# Tuning a minibinder against hemerythrin, round by round

The target is hemerythrin from Paramagnetospirillum kuznetsovii.

Target sequence: MQSIQWDPSFSVGIAKLDDDHKKLIQLINSLYEAWNLGKDGLVIGSLFDALQVYTDSHFQREEAVLLALEYDRMPQQQHAHACLVGALQNFRTRYLAGGQATKPTAEMNAFLRSWLLDHILTEDLMYRALLASPESLALFDPYRLDL

Starting binder sequence: KKRLEEIIAFFRKYQAGTRAYDAFFQENGDDFDDDENEREWDEFRRPAYREFFEKYGREDRRDFLREFFRQ

This is the structural model for those sequences.
């Protein structure tokens, strides 16, 4: 099973948001590795908790940026975020109810790989042009947001 | 300082609305559709979103983001 690798084409143009995406990728890869190594349910549960907590934190930061910039597709973005949170929670419930003794399936691998990347490539890149706009640059400097 | 605290309080009100939306979605399973999304947006989040834009200018929003991301 291949881990997810960061690719520059995933960048949305703000270093802090890109770092969030990189951390989410790292957590997904760690979760998959722990499954493949047969780690116990406490280890798997802790990684899943970290993924859920960090996902919520990342969506809060992303939505704060988009709110400040008056992003006109905010309903679509928030809906996509809610779907991702729900899908992750449902996946965890289904998997933990199975006792954590099961090896990763093709379905589980497809879910982990697509859960974040499809969102980035379909929804987050739509706001990339807004972040590069003169309005965004006038509102904040990407390097200033890193500080 | 007082103005920044007001902006942060409004953002937390907005996030509370987002979490209520998530709870509604989870309670209804994966059956959420575009009509329910538009209804929830129109009745709950759009008024709060409009209030934010009408109350806070670009400089206030910039200061909010700078402080928020310092965390």
């Amino acid at each position: 099973m291949q881990s997810i690798q960061w690719d520059p084409s995933f960048s949305v143009g703000i270093a802090k948001l890109d770092d969030d995406h990189k951390k989410l990728i790292q957590l997904i890869n760690s979760l998959y590795e722990a499954w493949n190594l047969g780690k116990d349910g406490l280890v798997i549960g802790s990684l899943f908790d970290a993924l859920q907590v960090y996902t919520d934190s990342h969506f809060q930061r992303e939505e704060a940026v988009l709110l400040a910039l008056e992003y006109d597709r905010m309903p679509q973005q928030q809906h996509a975020h809610a779907c991702l949170v729900g899908a992750l929670q449902n996946f965890r419930t289904r998997y933990l109810a199975g006792g954590q003794a099961t090896k990763p399936t093709a379905e589980m691998n497809a879910f982990l790989r697509s859960w974040l990347l499809d969102h980035i490539l379909t929804e987050d890149l739509m706001y990339r042009a807004l972040l590069a706009s003169p309005e965004s640059l006038a509102l904040f400097d990407p390097y200033r947001l890193d500080l | 300082k007082k103005r920044l605290e007001e902006i942060i309080a409004f953002f937390r009100k907005y996030q509370a609305g987002t979490r209520a939306y998530d709870a509604f979605f989870q309670e209804n399973g994966d059956d959420f559709d575009d009509d329910e999304n538009e209804r929830e947006w129109d009745e709950f989040r759009r008024p709060a979103y409009r209030e934010f834009f009408e109350k806070y200018g670009r400089e206030d929003r910039r200061d909010f983001l700078r402080e928020f991301f310092r965390q």

All structures and binding effects described here are computed, and however plausible they look, none has been measured.

## Round 1: Trp41 to Gln

Mutating Trp41 to Gln, in the binder's second helix, gives a predicted loss against the starting design. The tryptophan rests against the target's Met74 and Pro75, whereas the glutamine variant cannot be placed reliably on the target. A flexible, polar amide is probably a poor substitute for a broad ring on this nonpolar patch. The starting design remains the template, the running best on which each round builds.

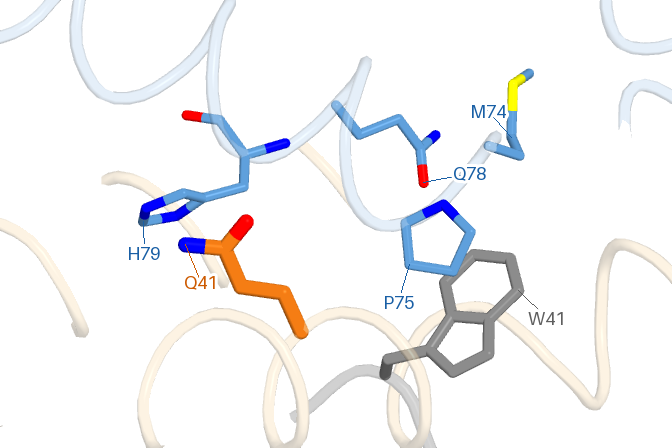
Binder Trp41 to Gln, overlaid on the earlier pose, with the old side chain gray, the new one orange and target Met74, Pro75, Gln78 and His79 blue. Each close-up shows one of several predicted models, with close polar atoms joined by dashes; a bond that most other predictions lack is treated as absent in the text.

## Round 2: Trp41 to Tyr

With Trp41 changed to Tyr, the design ranks about level with the template. Tyrosine gives up target Met74 but stays against Pro75 and hydrogen-bonds to its backbone. Elsewhere, binder Thr18 meets target Gln78, while binder Gln15 leaves target Gln60. Another aromatic ring seems an adequate substitute, but it offers no advantage, so Trp41 stays.

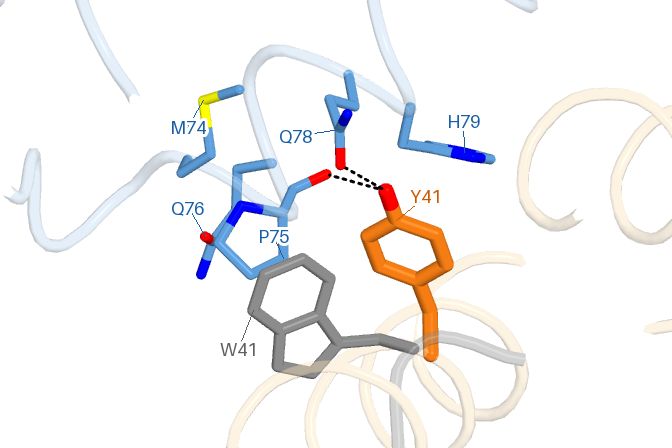
Binder Trp41 to Tyr beside target Met74, Pro75, Gln76, Gln78 and His79.

## Round 3: Positions 32, 62, 68 and 69

The combination of Phe32 to Asn, Arg62 to Thr, Phe68 to Leu and Phe69 to His ranks worse and is dropped. In the template, the loop residue Phe32 touches target His79. On the binder's third helix, Arg62 meets target Leu139, and Phe68 and Phe69 together cover target Lys16, Arg61, Ala64 and Val65. The variant has no dependable pose. Removing so much hydrophobic surface is a likely cause, though no single mutation can be blamed.

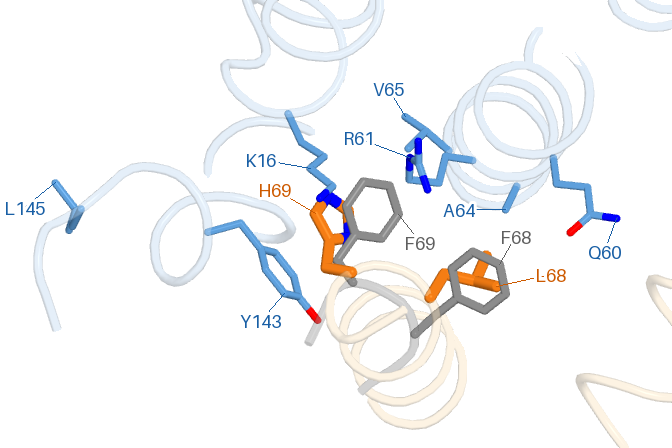
Binder Phe69 to His and Phe68 to Leu near target Lys16, Gln60, Arg61, Ala64 and Val65.

## Round 4: Phe68 to Tyr

Changing Phe68 to Tyr leaves predicted binding essentially unchanged. The ring still lies on the target's Arg61 and Ala64 and now reaches its Gln60 too. The added hydroxyl appears to be tolerated among these partly polar neighbors without contributing much, and the template keeps phenylalanine.

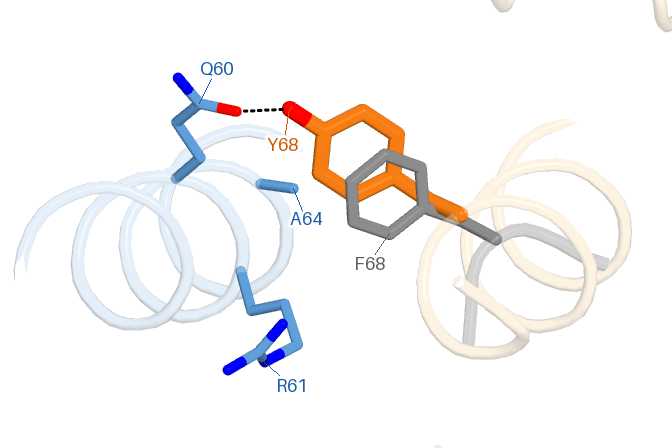
Binder Phe68 to Tyr with target Gln60, Arg61 and Ala64.

## Round 5: Gln15 to Arg

In the binder's first helix, Gln15 to Arg brings a large predicted gain. Glutamine simply leans on target Gln60. Arginine keeps that contact and adds both a salt bridge to target Asp56 and a hydrogen bond to its backbone. A long, positive side chain at this position seems well placed to reach the acidic residue.

Binder Arg19 gives up its own bridge to Asp56, and binder Phe11 and Asp22 lose target Ala64 and Ala82 respectively, while binder Phe53 gains target Ala68. Because the mutation comes alone, it earns the credit for the net effect. Arg15 enters the template.

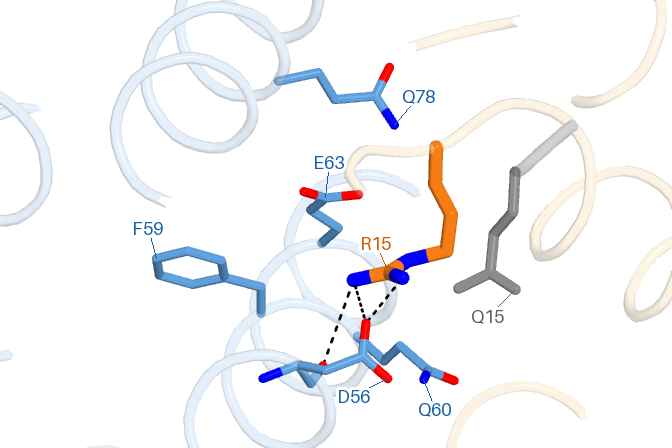
Binder Gln15 to Arg, overlaid in the new pose, near target Asp56, Phe59, Gln60 and Glu63.

## Round 6: Positions 25, 41, 58 and 71

Together, Phe25 to Leu, Trp41 to Lys, Arg58 to Val and Gln71 to Gly rank far worse. Leu25 loses the phenylalanine's contact with target His79. Where Trp41 covers target Leu67, Met74 and Pro75, lysine only grazes Pro75. Val58 retains just a trace of the arginine's contact with target Leu139 and none with Ala138, and binder position 71 is marginal either way. The binder shifts, plausibly because several supports shrink at once, and the mutations are discarded.

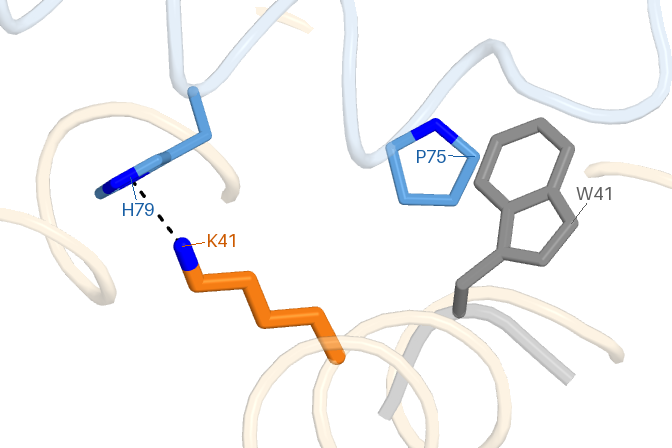
Binder Trp41 to Lys, overlaid in the new pose, with target Pro75 and His79.

## Round 7: Positions 25 and 41

Pairing Phe25 to Glu with Trp41 to Tyr produces a large predicted loss, so the template stands. The original rings contact target His79 and the Leu67, Met74 and Pro75 patch respectively, and the variant's placement is uncertain. Since Tyr41 alone is neutral in round 2, suspicion falls on exchanging the Phe25 ring for a charge. That comparison uses an earlier template, however, so the inference is tentative.

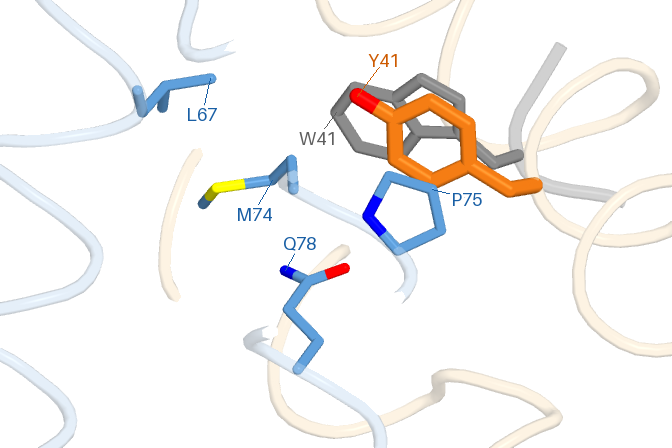
Binder Trp41 to Tyr near target Leu67, Met74, Pro75 and Gln78.

## Round 8: Positions 16, 26, 64 and 66

A variant carrying Ala16 to Met, Gln26 to Val, Phe64 to Tyr and Arg66 to Tyr is predicted to bind far worse and is set aside. In the template, Ala16 sits against target His81 and Ala82, Phe64 against target Ala64 and Leu67, and Arg66 against target Leu147. Gln26 has no regular partner. Crowding at 16 or a buried hydroxyl at 64 could be responsible, but without a trustworthy pose these remain guesses.

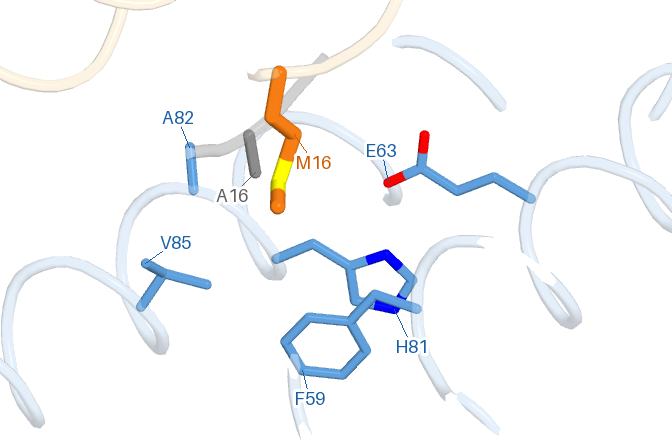
Binder Ala16 to Met among target Phe59, Glu63, His81, Ala82 and Val85.

## Round 9: Positions 53 and 68

Mutating Phe53 to His and Phe68 to Ile yields a predicted gain. On the second helix, His53 keeps the contact with target Leu67, adds a hydrogen bond to its backbone, and meets target Glu70 in place of Ala68. Ile68 releases target Gln60 but holds target Arg61 and Ala64.

Other contacts rearrange: binder Phe11 regains target Ala64, for example, while binder Trp41 leaves target Leu67. Histidine may suit its site by combining a flat ring with a hydrogen-bonding nitrogen, although neither mutation is tested alone. Both join the template.

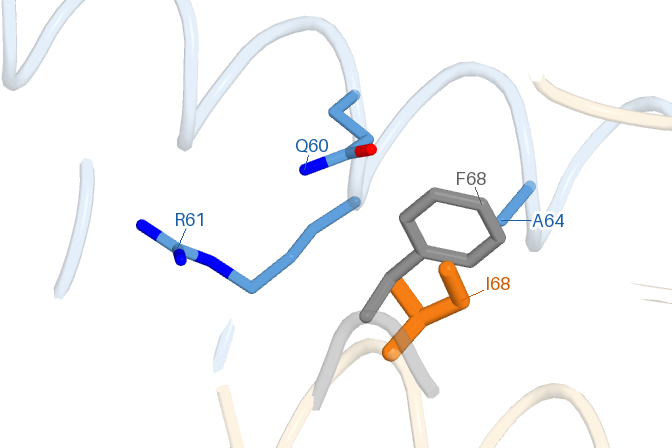
Binder Phe68 to Ile beside target Gln60, Arg61 and Ala64.

## Round 10: Positions 16, 32, 49 and 69

With Ala16 to Leu, Phe32 to Tyr, Tyr49 to Gly and Phe69 to Met, the design ranks worse. Tyr49 lies on target Leu67 and Met74 and hydrogen-bonds to target Gln78, while glycine hardly reaches Leu67. Tyr32 loses target His79 and Cys83, Met69 loses target Leu17 and Leu147, and binder position 16 has no consistent contact in either form. The pose moves, and thinner hydrophobic coverage probably outweighs the contacts gained elsewhere. Nothing is carried forward.

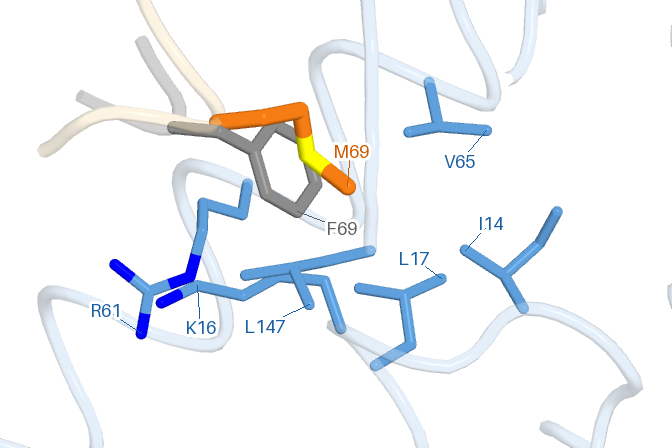
Binder Phe69 to Met with target Lys16, Leu17, Arg61, Val65 and Leu147.

## Round 11: Positions 37, 41, 58 and 69

Combining Asn37 to Glu, Trp41 to Tyr, Arg58 to Lys and Phe69 to Ala gives a predicted loss. Glu37 lacks the asparagine's hydrogen bond to the backbone of target Pro75, and Tyr41 disengages as the binder repositions. Lys58 keeps target Leu139 but not Ala138. Ala69 touches only target Leu147, leaving target Lys16, Leu17, Arg61 and Val65, presumably because a methyl group cannot span them. The cost may be shared, and the template is unchanged.

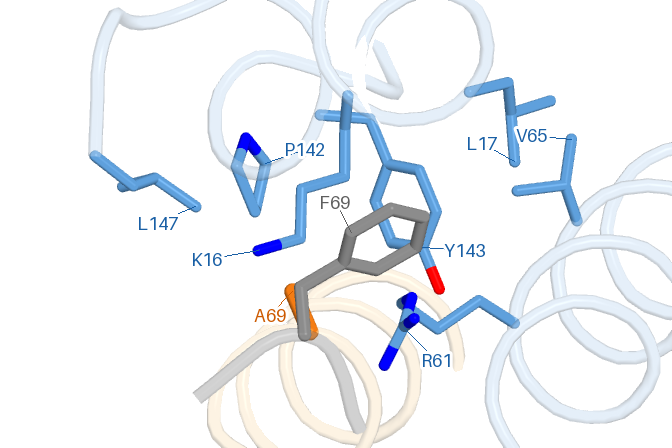
Binder Phe69 to Ala near target Lys16, Leu17, Arg61, Val65 and Leu147.

## Round 12: Phe11 to Glu

The Phe11 to Glu variant is predicted to bind worse. From the first helix, phenylalanine spreads across the target's Gln60, Glu63, Ala64 and Leu67, whereas glutamate merely brushes Gln60. The mutation removes a nonpolar surface and may also bring a negative charge too near target Glu63. Phe11 is retained.

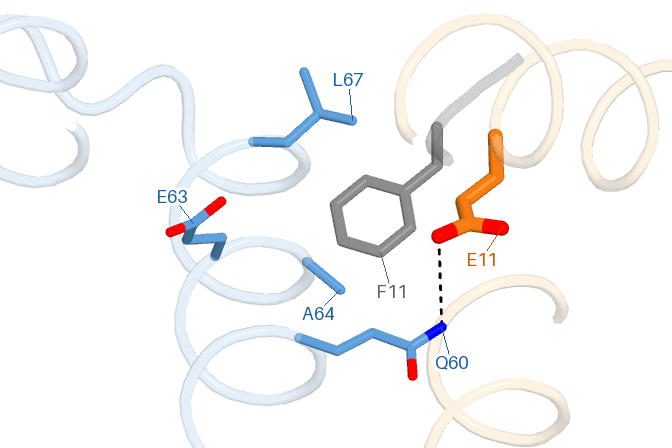
Binder Phe11 to Glu facing target Gln60, Glu63, Ala64 and Leu67.

## Round 13: Positions 21 and 45

Tyr21 to Phe plus Arg45 to Ser makes little difference to the ranking and is not adopted. Binder position 21 loses target Ala82 and Val85, and position 45 loses its hydrogen bond to target Gln78. Some hydrogen bonds elsewhere also disappear. Binder Tyr14 and Thr18 now engage Gln78, which may compensate.

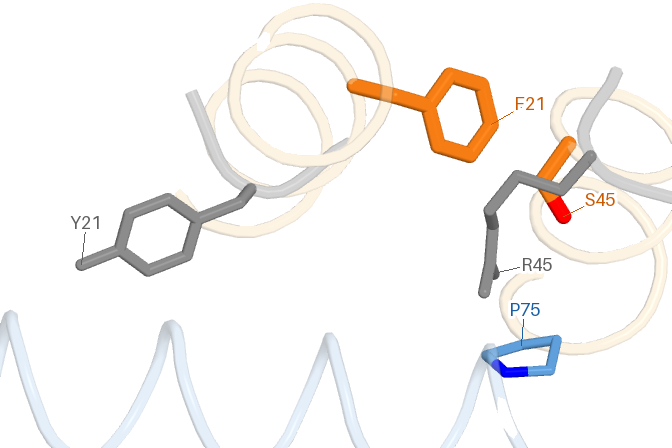
Binder Tyr21 to Phe and Arg45 to Ser, overlaid in the new pose, with target Pro75.

## Round 14: Tyr14 to Leu

Mutating Tyr14 to Leu brings neither a predicted gain nor a loss. The tyrosine has no persistent target contact, and leucine only skims target Leu67 and Gln78. As the pose shifts, binder Thr18 and Asp22 form hydrogen bonds to target Gln78 and His79 respectively, while binder Arg15, Asp34 and Asn37 lose hydrogen bonds. The exchange appears even, and the template stays.

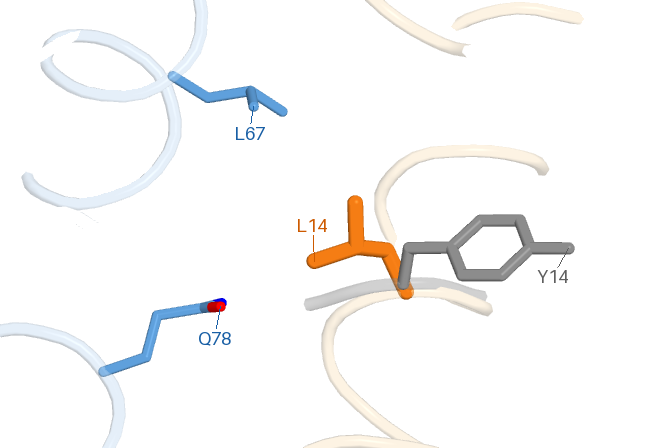
Binder Tyr14 to Leu beside target Leu67 and Gln78.

## Round 15: Positions 14 and 19

When Tyr14 to Leu is joined by Arg19 to Tyr, the design ranks about the same as the template. Leu14 makes no lasting contact. Tyr19, unlike the arginine, hydrogen-bonds to target Glu63 and lies against target His81, Ala82 and Val85. Hydrogen bonds lost from binder Arg15 and Asp34 may offset this, a reminder that new contacts need not improve a design. Neither mutation is kept.

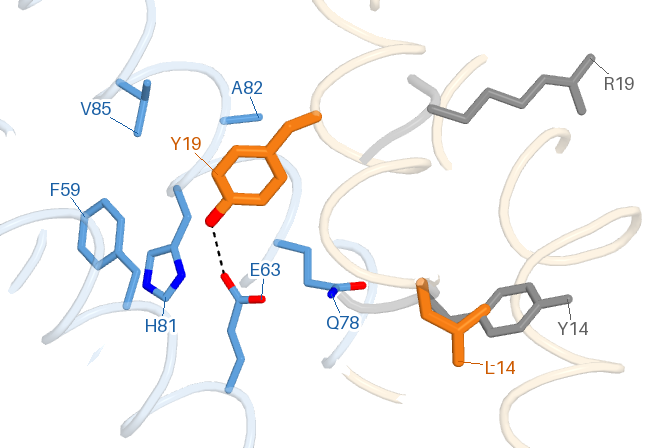
Binder Arg19 to Tyr and Tyr14 to Leu, overlaid in the new pose, near target Glu63, Gln78, His81, Ala82 and Val85.

## Round 16: Positions 14, 18, 22 and 70

The set Tyr14 to Leu, Thr18 to Ala, Asp22 to Glu and Arg70 to Asn ranks better and becomes the template. None of the old side chains contacts the target consistently. Now Leu14 settles on target Leu67, and Glu22 hydrogen-bonds to target His79 while resting against it and target Ala82. Ala18 just grazes target Gln78, and Asn70 remains unengaged.

Glutamate's extra methylene may help it reach His79, which binder Asp34 and Asn37 release. Leu14 alone is neutral in round 14, so the predicted gain seems to need at least one of its companions, but their effects cannot be separated.

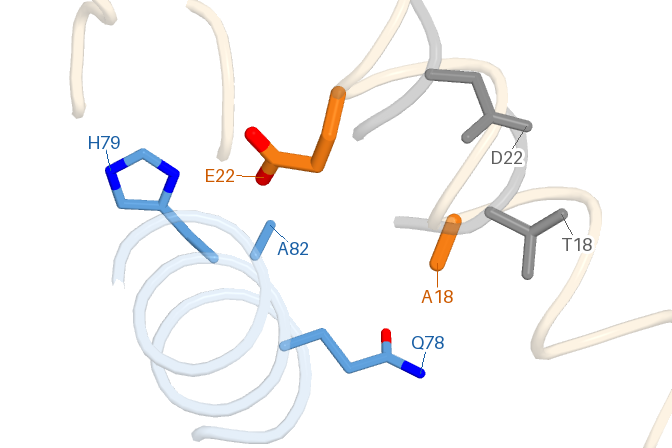
Binder Asp22 to Glu and Thr18 to Ala, overlaid in the new pose, with target Gln78, His79 and Ala82.

## Round 17: Arg45 to Ser

On its own, Arg45 to Ser leaves the ranking about where it is. Serine drops the hydrogen bond to target Gln78 and makes only glancing contact with target Pro75, while nearby contacts reshuffle. As in round 13, that hydrogen bond looks dispensable. The template keeps Arg45.

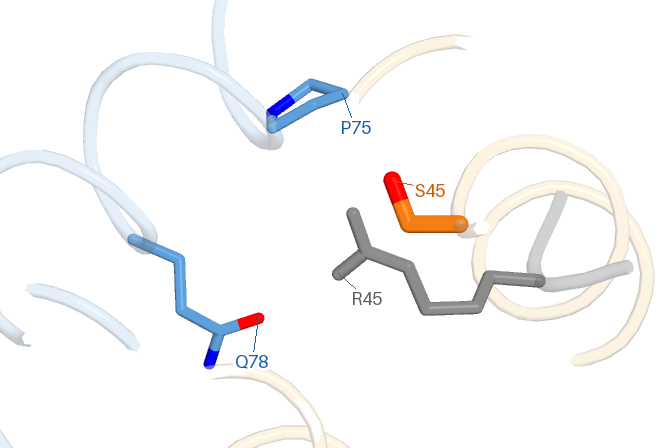
Binder Arg45 to Ser near target Pro75 and Gln78.

## Round 18: Positions 61 and 68

Changing the binder's Arg61 to Lys and Ile68 to Thr results in a predicted loss. Lysine preserves the salt bridge to target Glu70 and the contact with target Ala68, but not the hydrogen bond to that alanine's backbone. Threonine still touches the target's own Arg61 but loses target Ala64. Either the missing guanidinium group or the smaller, more polar residue at 68 could account for it, and both are rejected.

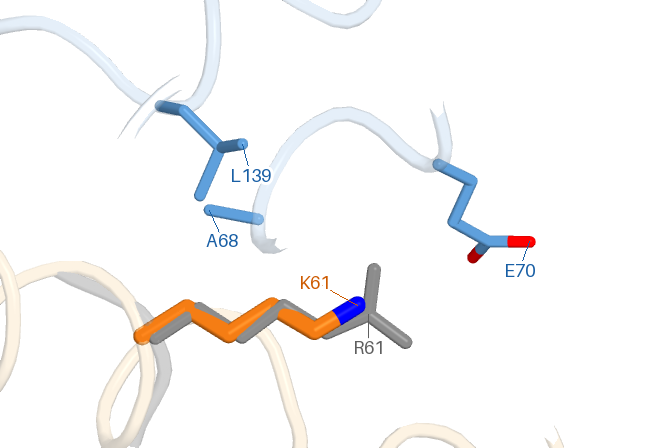
Binder Arg61 to Lys beside target Ala68, Glu70 and Leu139.

## Round 19: Tyr49 to Arg

With Tyr49 mutated to Arg, the design is predicted to bind worse. Tyrosine covers target Leu67 and hydrogen-bonds to target Gln78. Arginine does neither, lying instead on target Met74 and Pro75, while binder Trp41 loses Met74. A ring with a polar tip seems to suit this site better than a flexible, charged chain, so Tyr49 stays.

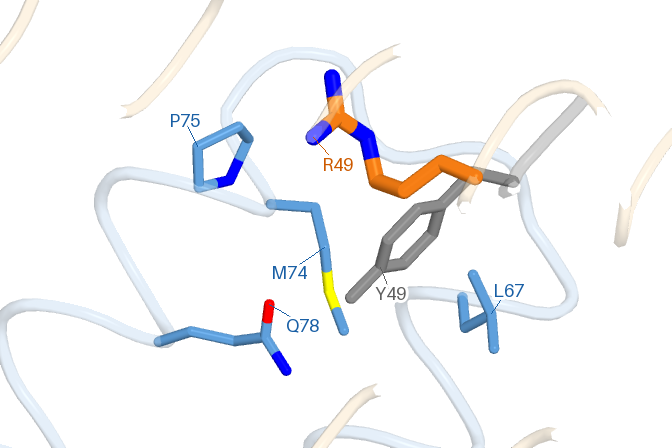
Binder Tyr49 to Arg among target Leu67, Met74, Pro75 and Gln78.

## What this target wants from a binder

The best design overall is the round 16 template, which ranks far better than the start. It carries Tyr14 to Leu, Gln15 to Arg, Thr18 to Ala, Asp22 to Glu, Phe53 to His, Phe68 to Ile and Arg70 to Asn, and its interface is modelled with confidence.

Final binder sequence: KKRLEEIIAFFRKLRAGARAYEAFFQENGDDFDDDENEREWDEFRRPAYREFHEKYGREDRRDFLREIFNQ

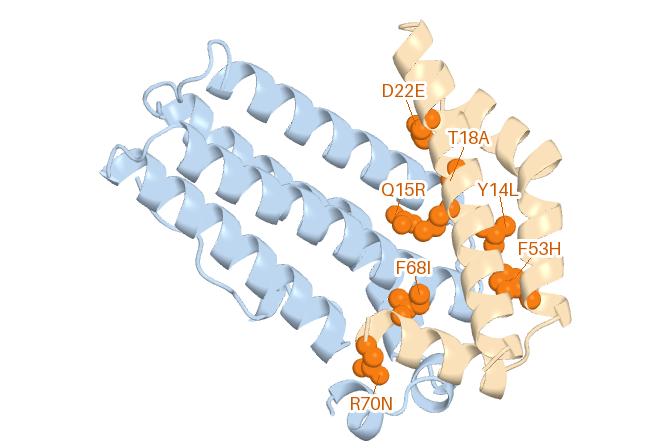
The whole final complex, with the target pale blue, the binder pale orange and side chains that differ from the start as orange spheres.

The predictions favor hydrophobic coverage of the target helix bearing Ala64, Val65, Leu67 and Ala68, supplied by binder Phe11, Leu14, Tyr49, Phe52, Phe64, Leu65, Ile68 and Phe69. Single mutations support aromatic rings at 11 and 49, and also at 41, where tryptophan or tyrosine meets target Pro75. Binder position 68 accepts either an aromatic ring or isoleucine.

Around this core, they favor polar side chains that reach specific partners. The clearest is binder Arg15, which in the final model forms salt bridges with target Asp56 and Glu63. With support only from combined mutations, binder His53 and Arg61 bond to the target backbone at Leu67 and Ala68, and binder Glu22 to target His79. Position 45 is more forgiving.

The predictions argue against glutamate at binder position 11, glutamine at 41 and arginine at 49. Less directly, they also discourage replacing the phenylalanines at 25, 32 and 69, or stripping several large interface side chains at once.